# Nanobody swaps against a Bradyrhizobium DUF6894 protein

The target was a DUF6894 domain-containing protein from Bradyrhizobium, possibly a single domain of it. The site spanned several strands, their connecting loops and one face of a helix.

Target sequence: MALYYFDTRDNDYFVPDDIGVEIATFDQVKLAASQAMADFAKDVLPGSVVRILSIEVRDSSGPVLRVVLRFEIEHQLAH

Starting nanobody: EVQLLESGGGEVQPGGSLRLSCAASGFTLGGFEMSWYRQAPGKQREWVSTIYFAGFTRYAESVKGRFTISRDNAKNTLYLQMSSLRAEDTAVYYCARAERVRDEDARTAPYVWGQGTLVTVKP

A model of the two together, with the target as the first chain:
Amino acid sequence: MALYYFDTRDNDYFVPDDIGVEIATFDQVKLAASQAMADFAKDVLPGSVVRILSIEVRDSSGPVLRVVLRFEIEHQLAH
Amino acid sequence: EVQLLESGGGEVQPGGSLRLSCAASGFTLGGFEMSWYRQAPGKQREWVSTIYFAGFTRYAESVKGRFTISRDNAKNTLYLQMSSLRAEDTAVYYCARAERVRDEDARTAPYVWGQGTLVTVKP
């Protein structure tokens, strides 16, 4: 078990995680971060036109994983 | 505007149970990490529990096994189920959401706090 912190970023806005969560393996960290991104996106993307989200995972030694989602609605010409 | 409103506090005997509620407005609760904190008279506010996006939960050692954090996204409400209550659990309980900041170097965000709800465990 190790303590991992899941910071979130939404464009220029940032929420640091100062509590953390204990996770046994790095594979589980990757799955948790991916699942967190899916939930984050589901919650904030409806109504967005351009948005960049990230889940930035760190441990006591510093950054270990970043999950990034770049979202854009592109208006197509000649409709 | 963002608001948090706690309820469900009251007086209880040792060993008793209470469920605290925190109604959120002005934001979708499920999109944030949500926490409970408490403050006993003459003491610093201390962290109690946090629920993360994917349902991961974390508890302070002093409440682990006795308290359960949960949420109902349809009602936009955070809960703290407290059981096996002790005199040292007497405090004002606050729900909290970390504030969004623009400073990339920030390691601690300020919090949006509710007004608090008092829990008293009588001797």
């Amino acid at each position: 078990m190790a303590l991992y912190y899941f910071d979130t970023r939404d464009n220029d806005y940032f929420v640091p995680d100062d509590i953390g969560v204990e996770i046994a393996t790095f594979d589980q960290v990757k799955l948790a971060a991916s699942q967190a991104m899916a939930d984050f996106a589901k919650d904030v993307l409806p109504g967005s036109v351009v948005r960049i989200l990230s889940i930035e995972v760190r441990d006591s030694s510093g950054p270990v994983l970043r999950v990034v989602l770049r979202f854009e609605i592109e208006h197509q010409l000649a409709h | 505007e963002v608001q948090l409103l706690e309820s469900g506090g009251g007086e209880v005997q040792p060993g008793g149970s209470l469920r605290l509620s925190c109604a959120a407005s002005g934001f979708t609760l499920g999109g944030f990490e949500m926490s409970w904190y408490r403050q006993a008279p003459g003491k610093q506010r201390e962290w109690v529990s946090t629920i993360y996006f994917a349902g991961f939960t974390r508890y302070a050692e002093s409440v682990k096994g006795r308290f359960t954090i949960s949420r109902d996204n349809a009602k936009n409400t955070l809960y703290l189920q407290m059981s096996s209550l002790r005199a040292e659990d007497t405090a004002v309980y606050y729900c909290a959401r970390a504030e969004r900041v623009r400073d990339e170097d920030a390691r601690t965000a300020p919090y949006v706090w509710g007004q608090g709800t008092l829990v008293t465990v009588k001797p």

Residues are numbered sequentially along each chain, not by an antibody scheme. All structures were computed, and every binding outcome was a prediction drawn from a modelled interface, not a measurement.

## Trial 1: F56->L

Variant F56->L was predicted to be strongly affinity-enhancing and became the running best. In CDR2, F56 had rested on target V21 and A32, whereas leucine kept only V21. Binder Y52 gained contact with target F6 and binder A54 a backbone hydrogen bond to target D39, while binder R58 lost its packing against target I19. The smaller side chain may have let the loop settle more favorably.

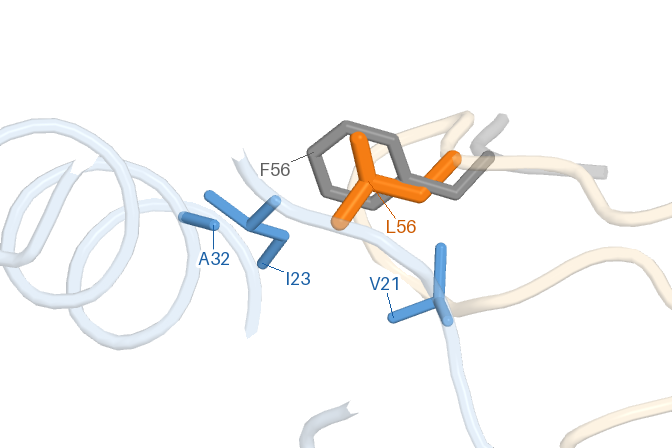
F56->L near target V21, I23 and A32, with the old side chain gray, the new one orange and target residues blue. Throughout, dashed lines are the polar contacts of just the one model drawn; the discussion ignores those that don't recur across predictions.

## Trial 2: A109->L

Carrying A109->L, the nanobody was expected to bind far more weakly than the running best. This CDR3 alanine had sat against target P16, and the variant could not be placed reliably. Leucine was probably too bulky for the space.

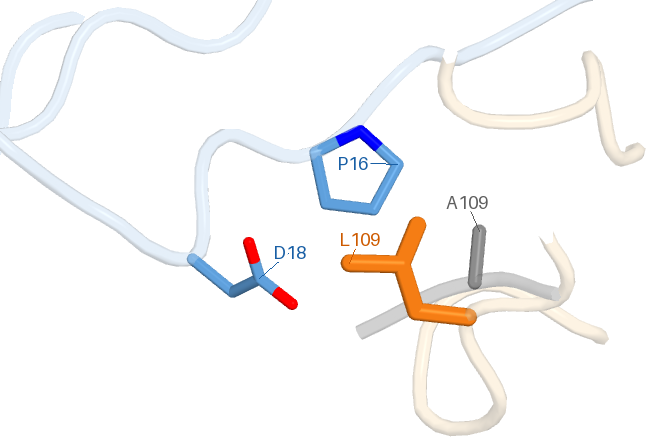
A109->L beside target P16 and D18.

## Trial 3: Y111->R

The model output for Y111->R was severely impaired binding. Y111 in CDR3 had hydrogen-bonded to target D18. Arginine can pair with aspartate, but no dependable binding geometry emerged, leaving the cause unclear.

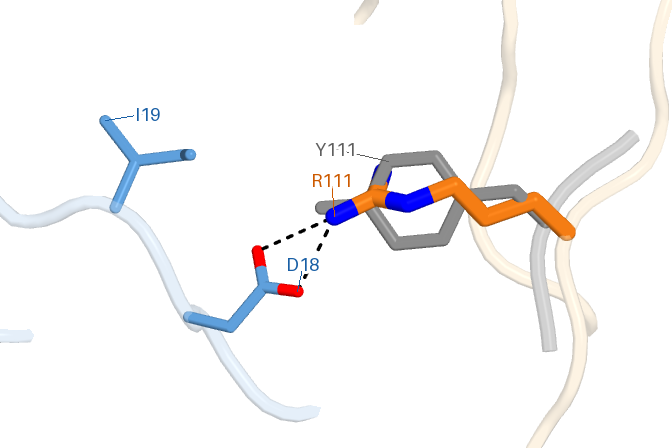
Y111->R with target D18 and I19.

## Trial 4: F53->N

Swapped into the running best, F53->N sharply reduced predicted binding. The CDR2 ring had nestled among target T8, A36, F40 and I55. The variant's placement was uncertain, but a small polar amide would presumably fill this mostly hydrophobic patch poorly.

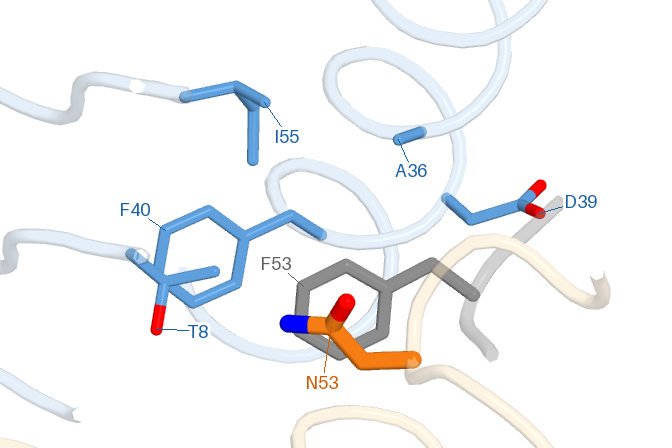
F53->N laid onto the earlier design's pose, among target T8, A36, D39, F40 and I55.

## Trial 5: E99->I

Variant E99->I was predicted to be strongly affinity-lowering. E99 in CDR3 had only grazed target F14 and V15, and the variant gave no trustworthy complex. Such light contacts did not explain the loss, though glutamate may have supported the loop's shape.

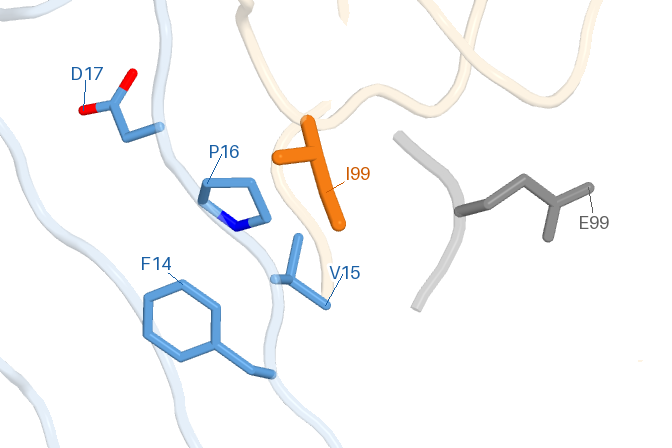
E99->I overlaid on the earlier design's pose, near target F14, V15, P16 and D17.

## Trial 6: T28->R

With T28->R, the nanobody was expected to bind more strongly, and it became the running best. T28 in CDR1 had leaned on target D43, which arginine only brushed. A positive charge near that carboxylate plausibly helped despite the lighter contact.

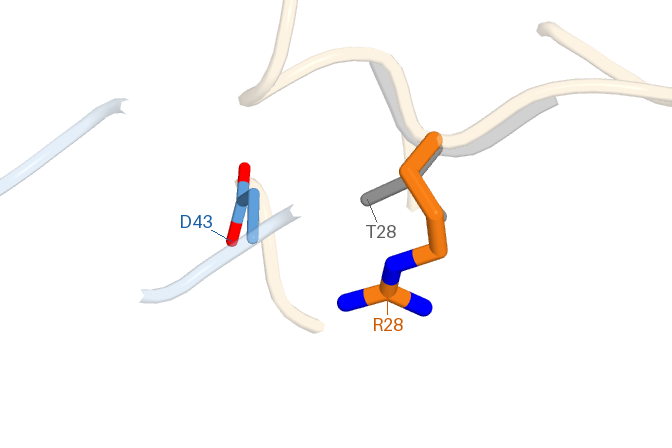
T28->R next to target D43.

## Trial 7: Y52->Q

For Y52->Q, the model returned much poorer binding. Y52 in CDR2 had lain against target F6, D17, G20 and V21, hydrogen-bonding to D17 and the G20 backbone. The variant had no reliable placement. Flexible glutamine probably could not reproduce that combination of ring packing and precisely held hydroxyl.

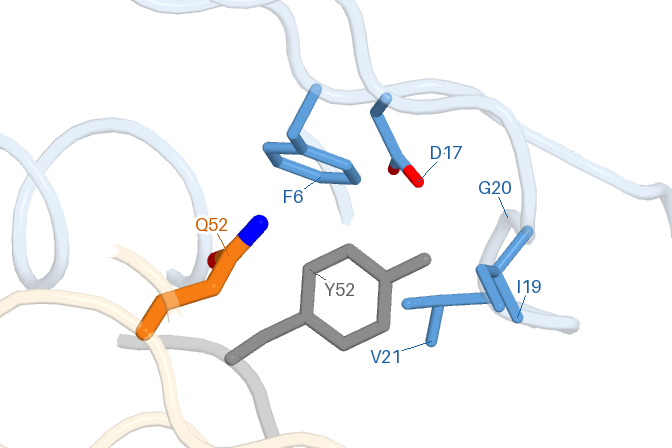
Y52->Q among target F6, D17, I19, G20 and V21.

## Trial 8: E33->S

Introducing E33->S greatly impaired predicted binding. E33 in CDR1 had touched target F6 while sitting near the like charge of target D17. Serine made no lasting contact. Binder Y52 also lost target F6, and binder F53 traded target D39 for I55. Any relief from repulsion was apparently outweighed by lost packing.

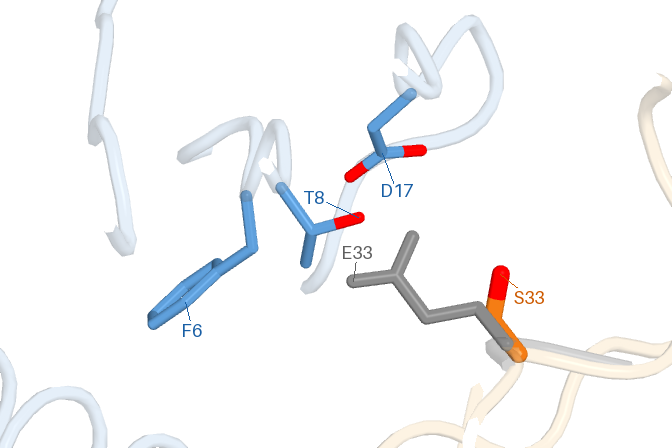
E33->S near target F6, T8 and D17.

## Trial 9: R100->P

Variant R100->P was predicted to enhance affinity and became the running best. Proline kept this CDR3 position's contacts with target Y13 and V15, while binder F32 lost target V15 and binder E33 lost target F6. The contacts did not explain the gain. Proline may have stiffened the loop in a suitable shape.

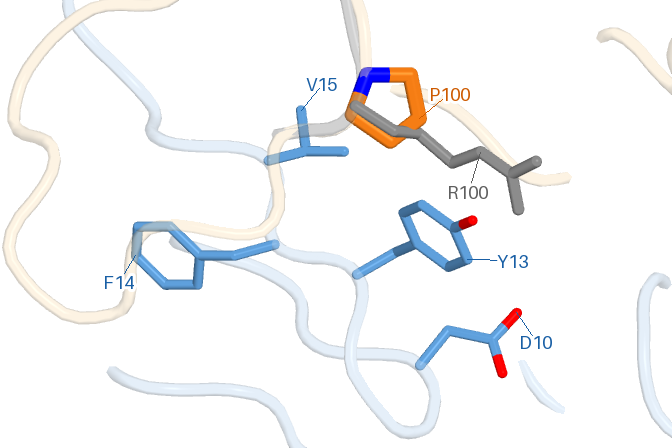
R100->P with target D10, Y13, F14 and V15.

## Trial 10: Y111->R

Carrying Y111->R, now on a background that included T28->R + R100->P, the nanobody was expected to bind more weakly than the running best. This time a salt bridge replaced the hydrogen bond to target D18. Binder F53 gained target I55, and binder A106 lost target F14. Charge pairing apparently did not make up for tyrosine's shape.

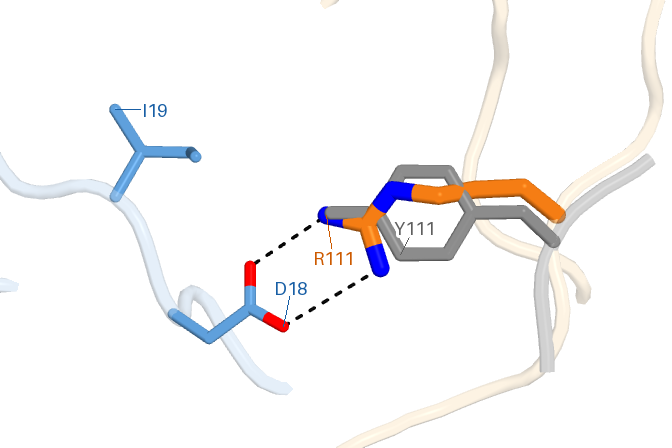
Y111->R beside target D18 and I19.

## Trial 11: F53->W

The model output for F53->W was impaired binding. Tryptophan met the same target residues as phenylalanine: T8, A36, D39 and F40. However, binder E33 now pressed on target D17, and binder A106 and R107 lost their packing on target F14 and R58, respectively. The larger ring may have shifted how the nanobody sat.

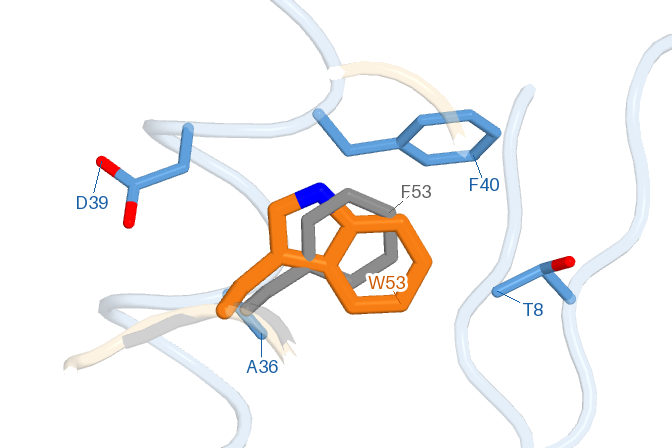
F53->W among target T8, A36, D39 and F40.

## Trial 12: Y52->L

Swapped into the running best, Y52->L weakened predicted binding by a wide margin. Leucine retained target F6 and V21 but gave up D17 and G20, including both hydrogen bonds. Despite some new packing nearby, salt bridges from binder R28 to target D43 and binder R102 to target D12 also disappeared. Hydrophobic contact alone seemed insufficient here, as polarity alone had with glutamine.

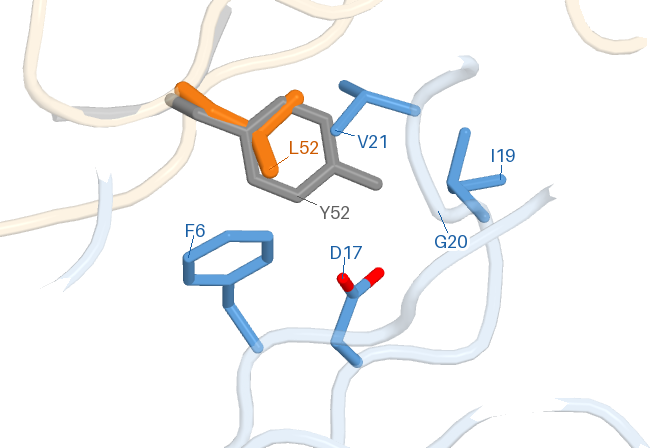
Y52->L with target F6, D17, I19, G20 and V21.

## Trial 13: V101->I

Variant V101->I was predicted to be roughly affinity-preserving and was not carried forward. Both CDR3 residues lay against target F14 and shared a backbone-to-backbone hydrogen bond with it. Isoleucine also reached target P16, but binder A106 lost target F14, perhaps an even trade.

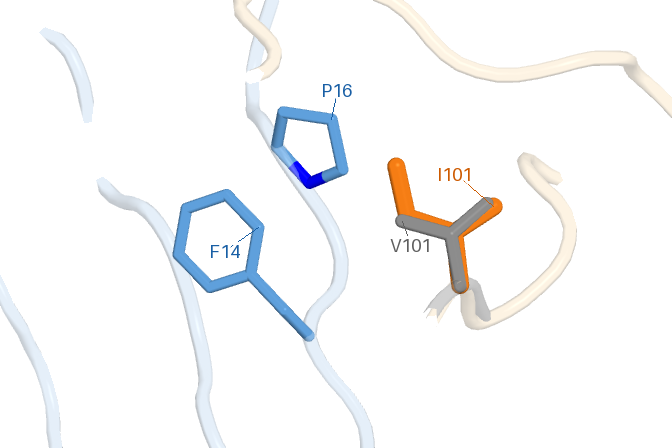
V101->I beside target F14 and P16.

## Trial 14: Y111->D

With Y111->D, the nanobody was expected to be a far weaker binder, and its position on the target was unresolved. The swap replaced a hydrogen-bond donor to target D18 with a short carboxylate that probably repelled it.

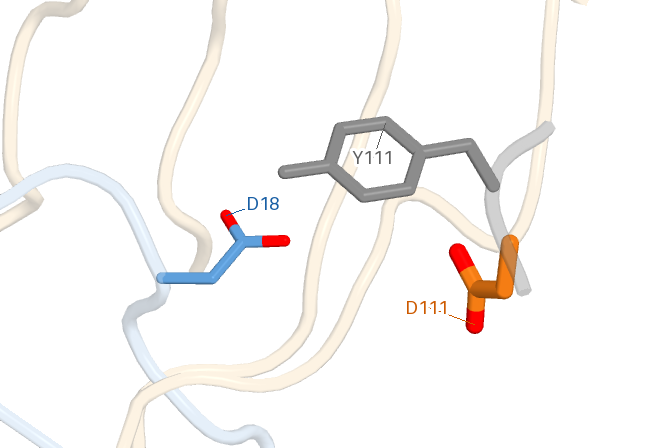
Y111->D superimposed on the earlier design's pose, near target D18.

## Trial 15: V101->D

For V101->D, the model indicated greatly impaired binding. Valine had paired with the backbone of target F14 and rested against that residue, while aspartate yielded no convincing arrangement. Unlike valine and isoleucine, aspartate is charged and disfavors extended backbones, which likely undermined both interactions.

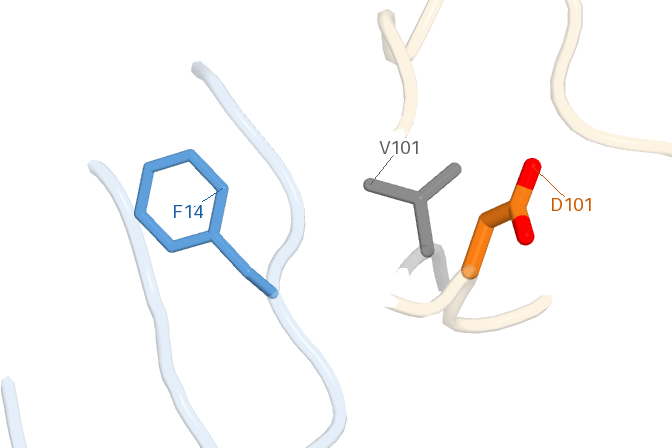
V101->D next to target F14.

## Trial 16: G30->A

Introducing G30->A sharply lowered predicted binding. Both residues at this CDR1 position merely skimmed target D43, and binder A106 lost target F14. Those contacts did not account for so large a drop. The loop may have needed backbone angles that glycine adopts more easily.

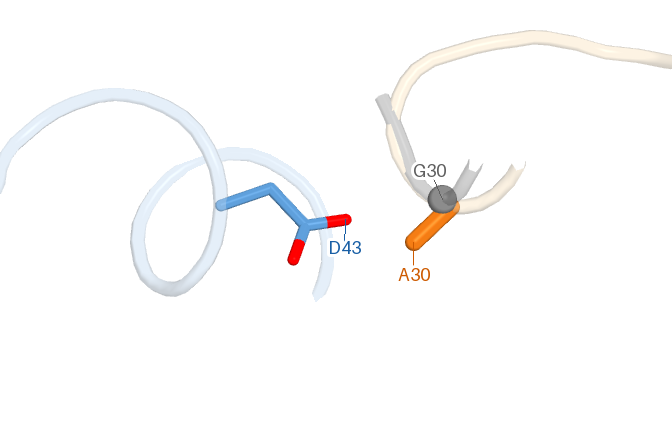
G30->A near target D43.

## F56->L + T28->R + R100->P

The best design overall carried F56->L + T28->R + R100->P. It had a confidently modelled interface and was predicted to bind far better than the starting nanobody.

Final sequence: EVQLLESGGGEVQPGGSLRLSCAASGFRLGGFEMSWYRQAPGKQREWVSTIYFAGLTRYAESVKGRFTISRDNAKNTLYLQMSSLRAEDTAVYYCARAEPVRDEDARTAPYVWGQGTLVTVKP

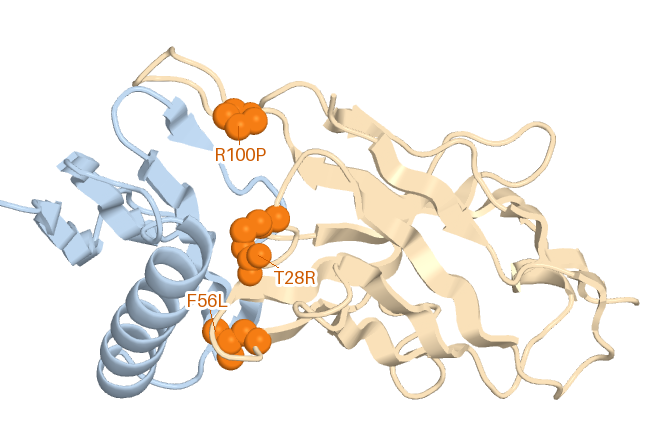
The whole final complex, with the target pale blue, the binder pale orange and the side chains from F56->L + T28->R + R100->P as orange spheres.

## What the predictions favored

In CDR2, the predictions favored two particular aromatics. Binder Y52 supplied both packing and hydrogen bonds around target D17 and G20, and binder F53 suited the patch at target T8, A36 and F40 better than a polar or larger residue. At binder position 56, leucine was preferred to phenylalanine against target V21.

In CDR3, they favored proline at 100, a beta-branched hydrophobic residue at 101 against target F14, a small residue at 109 against target P16, and tyrosine at 111 for target D18. Binder R28 and R102 formed salt bridges with target D43 and D12, respectively, in the final model.

Charge matching alone was a poor guide, since both Y111->R and E33->S lowered predicted binding. The predictions also argued against aspartate at binder positions 101 and 111, and against assuming that residues with little contact, such as binder G30 and E99, were free to change.